# Side-chain chemistry of a minibinder for a DUF503 protein

The target was a DUF503 domain-containing protein from the Terrabacteria group.

Target sequence: MVIGVLQVELTLPASNSLKDKRRLVKSLLDRLHNQFNVAAAEIDAQDNYRRAHLAVTCVSSEAKHANQILSHVMSTVDRESEMVVVHYDLELR

Starting binder: SIDDVIQERFAKEFKEGLKALLEFEDHEKTLAIVRKMLKIFKDILKKAQEEQAAGNDTLYIQSIIRISKRIIKQLELYEKLLEEQIAKEKQ

Co-folded model of the target and the binder:
Amino acid sequence: MVIGVLQVELTLPASNSLKDKRRLVKSLLDRLHNQFNVAAAEIDAQDNYRRAHLAVTCVSSEAKHANQILSHVMSTVDRESEMVVVHYDLELR
Amino acid sequence: SIDDVIQERFAKEFKEGLKALLEFEDHEKTLAIVRKMLKIFKDILKKAQEEQAAGNDTLYIQSIIRISKRIIKQLELYEKLLEEQIAKEKQ
């Protein structure tokens, strides 16, 4: 059994306000929750409208399954046209 | 605002909980962390649902309710798997 934890740091080049950022982040989080059996949320940088720090978790009985889900999450995030991945970290426990 | 207070608590507790889960490899210590997180997120969920029922049904409150339910479901699964693993280790 494992818990996979993916942390993603993003820049938001088109965001010009906290309102812009919140719209972009909410749209991404809603899509992740609709597409994957994960829990995803912003965990830091809430007051920075040009950045977002997200955490995404997946619990599974099999490490391969958790890794596949979180890899697909990363592919989805990479396809976001209004966000740029600066750094990510994936851990399985 | 009340939305900001609840969101700030949610973000802090999620970040700290995940950090703690990643810090230890001992299953019994991990189980204790999972149970602590379950209590915290059940309380956050309860408070967010109370705000929603009181008429403060904003997009932030709705998001916190949705995400908290997902975290609780995942942690309950992890709790069950940890309990099974610990029982095996004691045989």

All structures and effects on binding here are computed estimates, plausible but unmeasured.

## Along the binder's third helix

Trial 1 made the edit S68A in helix 3, where Ser68 had no lasting contact with the target. The variant was expected to be a far weaker binder, so the starting design remained the incumbent, the best so far. Ala68 did not engage the target either, but binder Leu59 lost target Lys26, binder Ile67 lost target Ala41, and binder Arg70 rearranged its contacts. The helix may have shifted, though nothing at position 68 explained why.

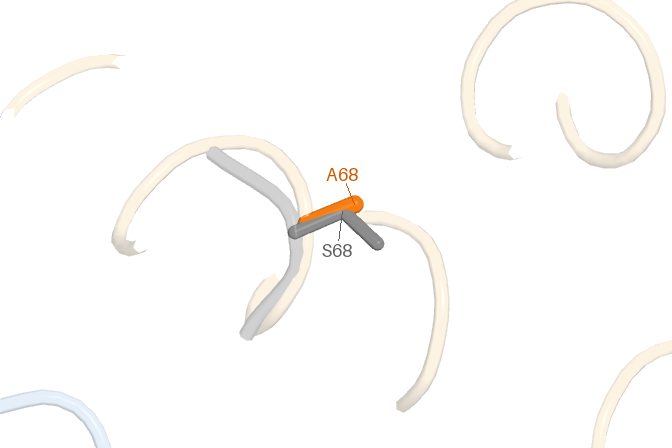
S68A, with the old side chain gray and the new one orange; target residues, blue in other close-ups, are too distant to appear. Here and below, any dashes link polar atoms that lie close in one sampled model; the text counts only contacts that most of the models share.

In trial 2, L82Y replaced a helix 3 leucine that rested against target Met1. A much weaker binder was predicted. Tyr82 gave up Met1 for a hydrogen bond to target Arg93, and binder His27 also lost Met1. New hydrogen bonds, including ones from binder Thr30 and Tyr78, apparently did not repay the lost packing.

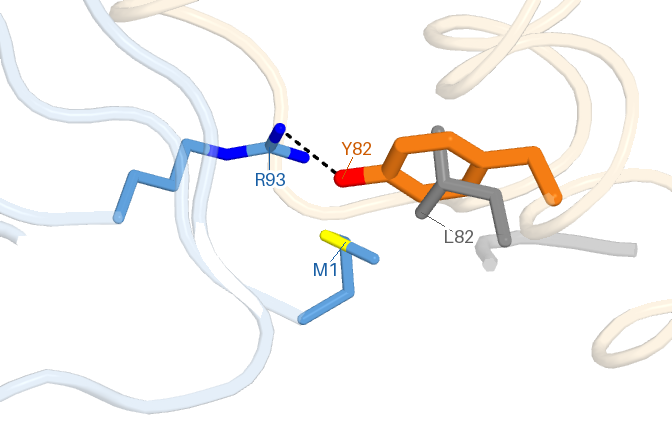
L82Y beside target Met1 and Arg93.

## The first helix and the target's strands

Trial 3 combined L18F+L59K. Leu18 in helix 1 touched target Val5 and Thr57, while Leu59 in helix 3 touched target Lys26. The pair was expected to give a weaker binder. Phe18 kept Thr57 but exchanged Val5 for Ile3, Lys59 stayed against Lys26, and helix 3 lost contacts with target Ala39 and Ala41. Either the larger ring or the neighboring positive charges could have been responsible.

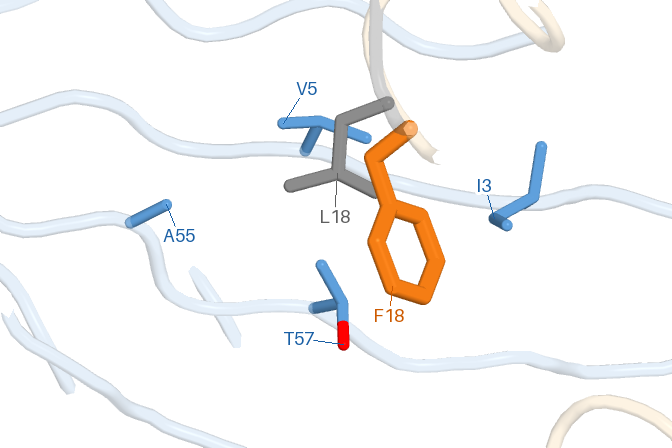
L18F among target Ile3, Val5, Ala55 and Thr57.

Trial 4 tested K15L. Lys15 in helix 1 lay against target Ile43 and formed a salt bridge with Asp44. The expectation was a far weaker binder. The variant could not be placed reliably on the target, leaving its contacts unknown. Lysine offers both a hydrocarbon stem and a charged tip, and losing the charge beside Asp44 was the likely cost.

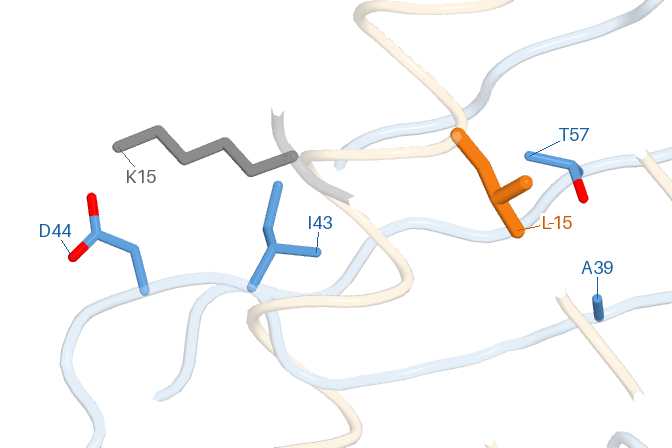
K15L laid onto the incumbent's pose, with target Ala39, Ile43, Asp44 and Thr57.

Trial 5, K15L+L22R, paired that edit with a change to Leu22, which touched target Val5, Glu91 and Arg93 and made a backbone hydrogen bond to Arg93. This too was predicted to be a much weaker binder, and its placement was again uncertain. Since K15L alone had done the same, the arginine's effect could not be judged.

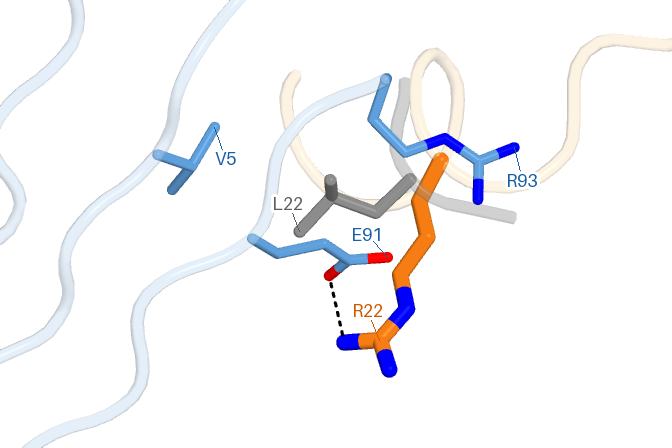
L22R near target Val5, Glu91 and Arg93.

## The loop and the second helix

In trial 6, F24E changed a loop phenylalanine with no regular partner on the target. The variant was expected to be a stronger binder and became the incumbent. Glu24 made a backbone hydrogen bond to target Arg93. Such a bond does not require glutamate, so the edit may have helped by settling the loop or by bringing negative charge near the arginine.

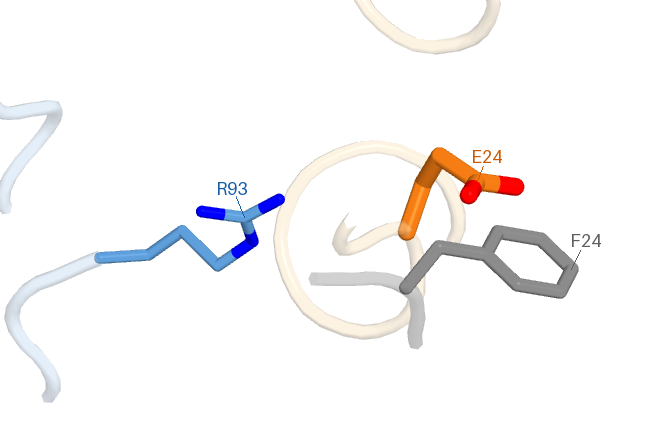
F24E next to target Arg93.

Trial 7 introduced K39V in helix 2, where Lys39 made no sustained target contact. Predicted binding was about unchanged, and the edit was not kept. Val39 also stayed out of the interface, which probably explained the tolerance.

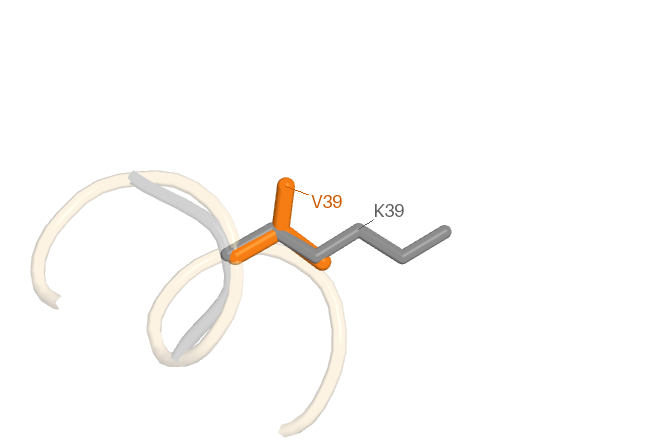
K39V, with no target residue near enough to draw.

## The middle of the interface

Trial 8 applied R70A in helix 3. Arg70 hydrogen-bonded to the backbone of target His33, Phe36 and Val38 and leaned on His33 and Ala39. The prediction was a stronger binder, so R70A joined F24E in the incumbent. Ala70 touched only Ala39, while binder Gln74 moved its packing from target Val59 to Val38. A methyl group may have let the helix sit more comfortably. Arginine's hydrogen bonds also come at a price, since a flexible, charged side chain must shed water and hold still.

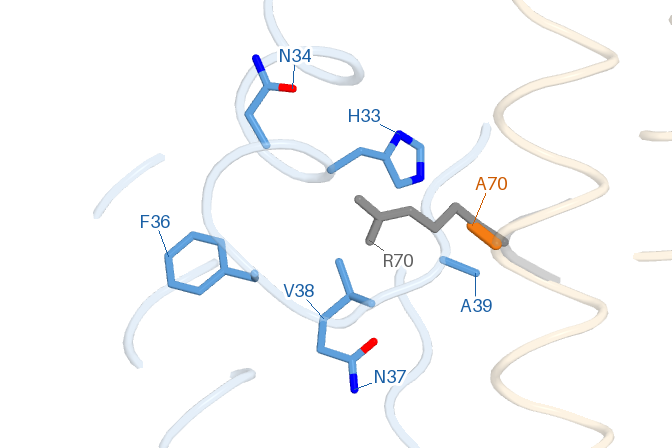
R70A with target His33, Asn34, Phe36, Asn37, Val38 and Ala39.

## Both ends of the first helix

Trial 9 made L21F at a leucine that only grazed target Ile3 and Arg93. A far weaker binder was expected. Phe21 settled against Ile3 and helix 3 gained some packing, but binder Lys15 lost target Ile43 and binder Leu81 lost target Ser61. The ring may have made room for itself by tilting the binder.

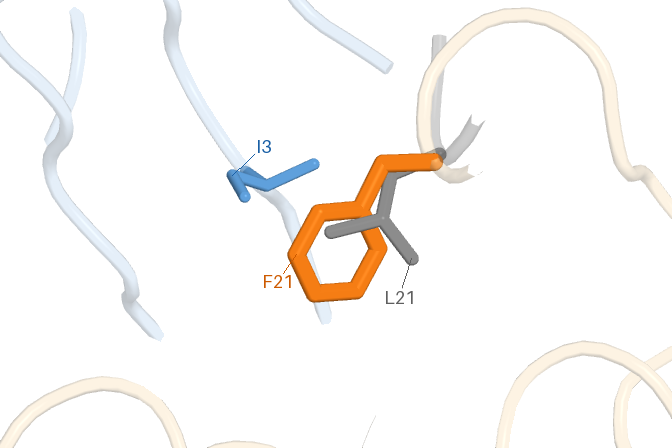
L21F beside target Ile3.

Trial 10 combined E8R+F10L. Glu8 had no persistent target contact, and Phe10 lay on target Ala41. This variant was expected to be a stronger binder, and both edits entered the incumbent. Arg8 formed a salt bridge with target Asp47, while Leu10 only brushed Ala41. Binder Asp4 gained a salt bridge to target Arg22, and binder Gln7 gained hydrogen bonds to target Gln46 and the Glu42 backbone. The reversed charge, the smaller side chain or both may have drawn this end of the helix in.

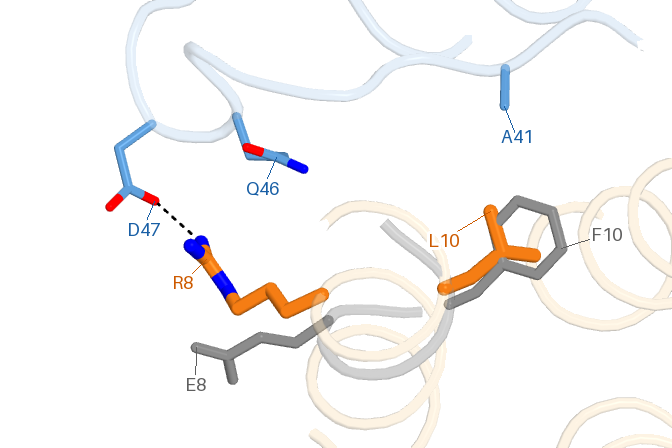
E8R+F10L with target Ala41, Gln46 and Asp47.

## Across the target's sheet

Trial 11 tested Q74L+L82Y in helix 3. Gln74 hydrogen-bonded to target Asn37 and the backbones of Asn37 and Val59, and touched Val38; Leu82 rested on target Met1. Together the edits were predicted to make a weaker binder. Leu74 met target Asn37, Ala39 and Thr57 without hydrogen bonds. Tyr82 kept Met1 and bonded to target Arg93, but binder His27 and Gln85 lost Met1. Because L82Y had been unfavorable alone in an earlier incumbent, the decline could not be pinned on Q74L.

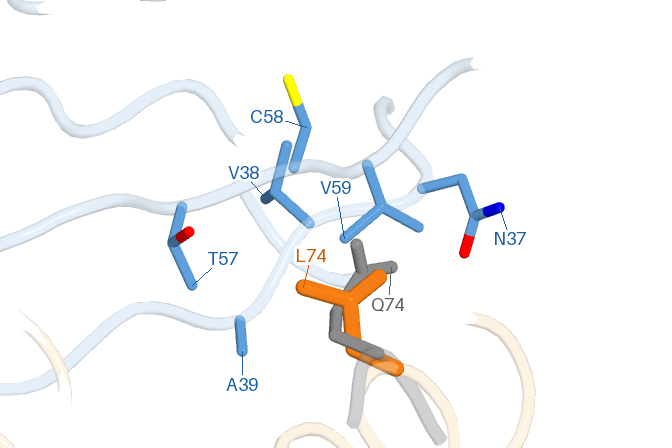
Q74L among target Asn37, Val38, Ala39, Thr57, Cys58 and Val59.

In trial 12, F14E replaced the helix 1 ring that spanned target Ala39, Ala41, Ile43, Ala55 and Thr57. The result was expected to be a far weaker binder. No dependable model of the complex emerged. This largely nonpolar patch probably offered nothing to offset the cost of burying a charge.

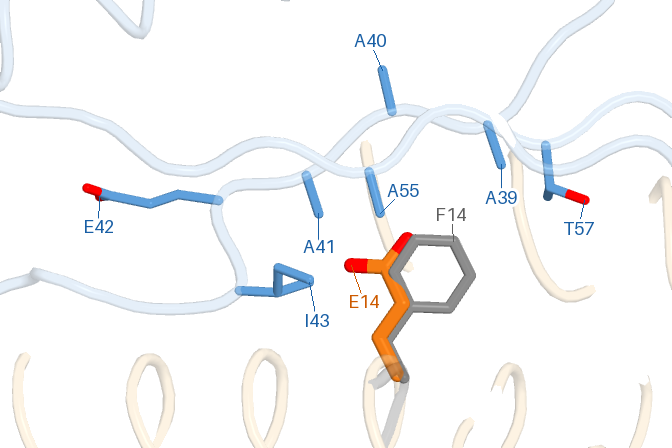
F14E laid onto the incumbent's pose, with target residues including Ala39, Ala41, Ile43, Ala55 and Thr57.

## The target's helix and neighboring strands

Trial 13 made R66H in helix 3, where Arg66 formed a salt bridge with target Asp30 and a hydrogen bond with Asn34. The variant was expected to bind about as well as the incumbent, which stayed. His66 lost both interactions and lay against target His33. Either that packing compensated, or the polar contacts had been worth little.

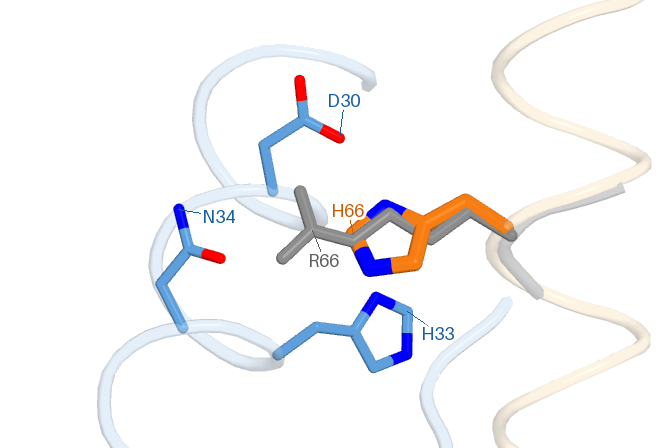
R66H near target Asp30, His33 and Asn34.

Trial 14, F14L, returned to the ring covering the patch around target Ile43. A comparable binder was predicted, and Phe14 was retained. Leu14 touched only Ile43, and binder Leu18 lost target Thr57. Set beside F14E, this suggested that nonpolar character mattered more here than the ring's reach.

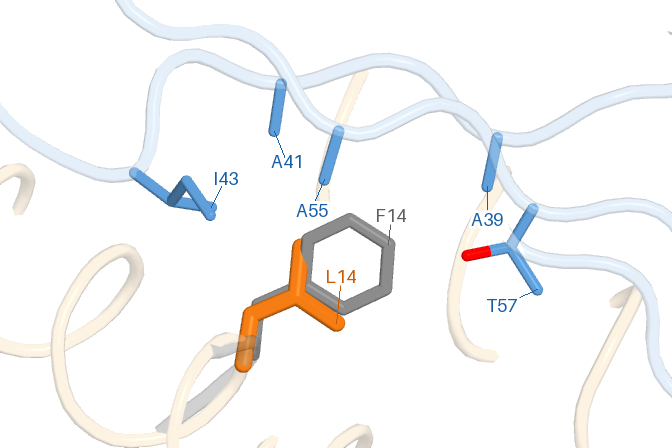
F14L over target Ala39, Ala41, Ile43, Ala55 and Thr57.

Trial 15 used R66N to shorten the side chain that reached target Asp30 and Asn34. Expected binding hardly moved, and the incumbent stood. Asn66 only skimmed Asp30, while binder Ala70 gained contact with target His33. The salt bridge again appeared dispensable.

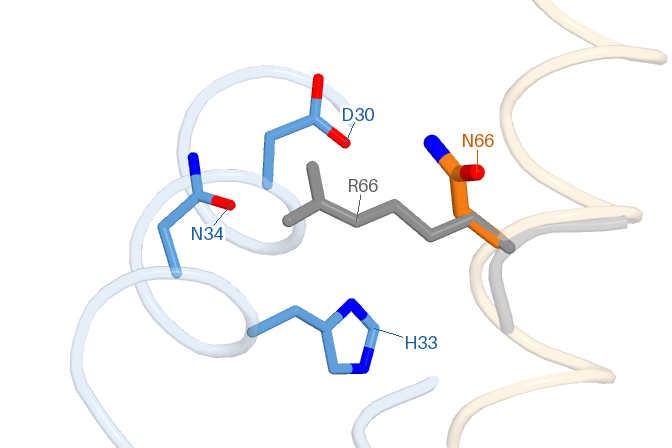
R66N with target Asp30, His33 and Asn34.

In trial 16, R66K gave the same partner of target Asp30 and Asn34 a different positive group. The variant was expected to be neither a stronger nor a weaker binder and was not adopted. Lys66 kept the salt bridge but not the bond to Asn34. Keeping the charge brought no evident advantage over histidine or asparagine, perhaps because water competed for these contacts.

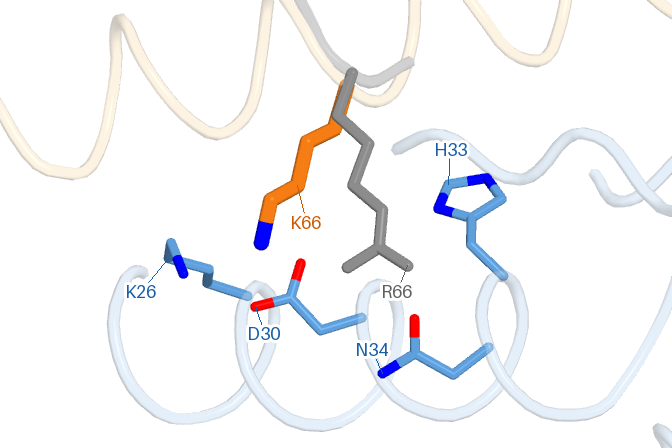
R66K beside target Lys26, Asp30, His33 and Asn34.

## The whole interface

The best design carried E8R+F10L+F24E+R70A and was expected to be a far stronger binder than the start.

Final binder: SIDDVIQRRLAKEFKEGLKALLEEEDHEKTLAIVRKMLKIFKDILKKAQEEQAAGNDTLYIQSIIRISKAIIKQLELYEKLLEEQIAKEKQ

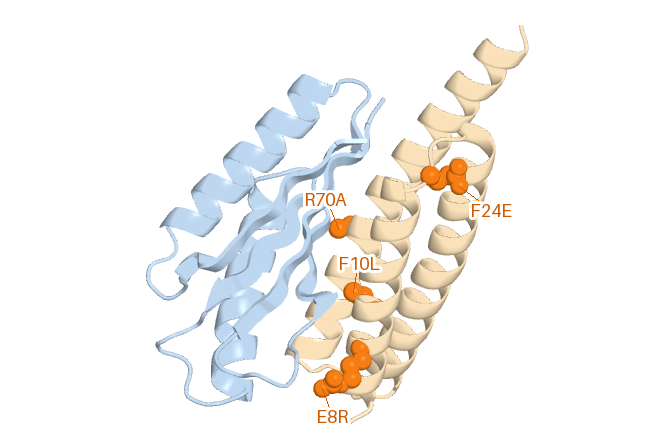
The final complex, with the target pale blue, the binder pale orange and the side chains changed by E8R+F10L+F24E+R70A as orange spheres.

The predictions favored a nonpolar binder face across the target's strands. Binder position 14 accepted phenylalanine or leucine, alongside Leu18 and Leu22. On helix 3, alanine was preferred to arginine at 70, Gln74 supplied hydrogen bonds, and Tyr78, Leu81 and Leu82 gathered around target Met1, though not all of these were tested individually.

Around that face, the predictions favored complementary charges: binder Lys15 against target Asp44, binder Glu24 near target Arg93, and binder Arg8, tested only together with Leu10, against target Asp47. Binder position 66 accepted several polar side chains. The edits to avoid were a negative charge at 14, leucine at 15, aromatic bulk at 21 or 82 and, for unclear reasons, alanine at 68.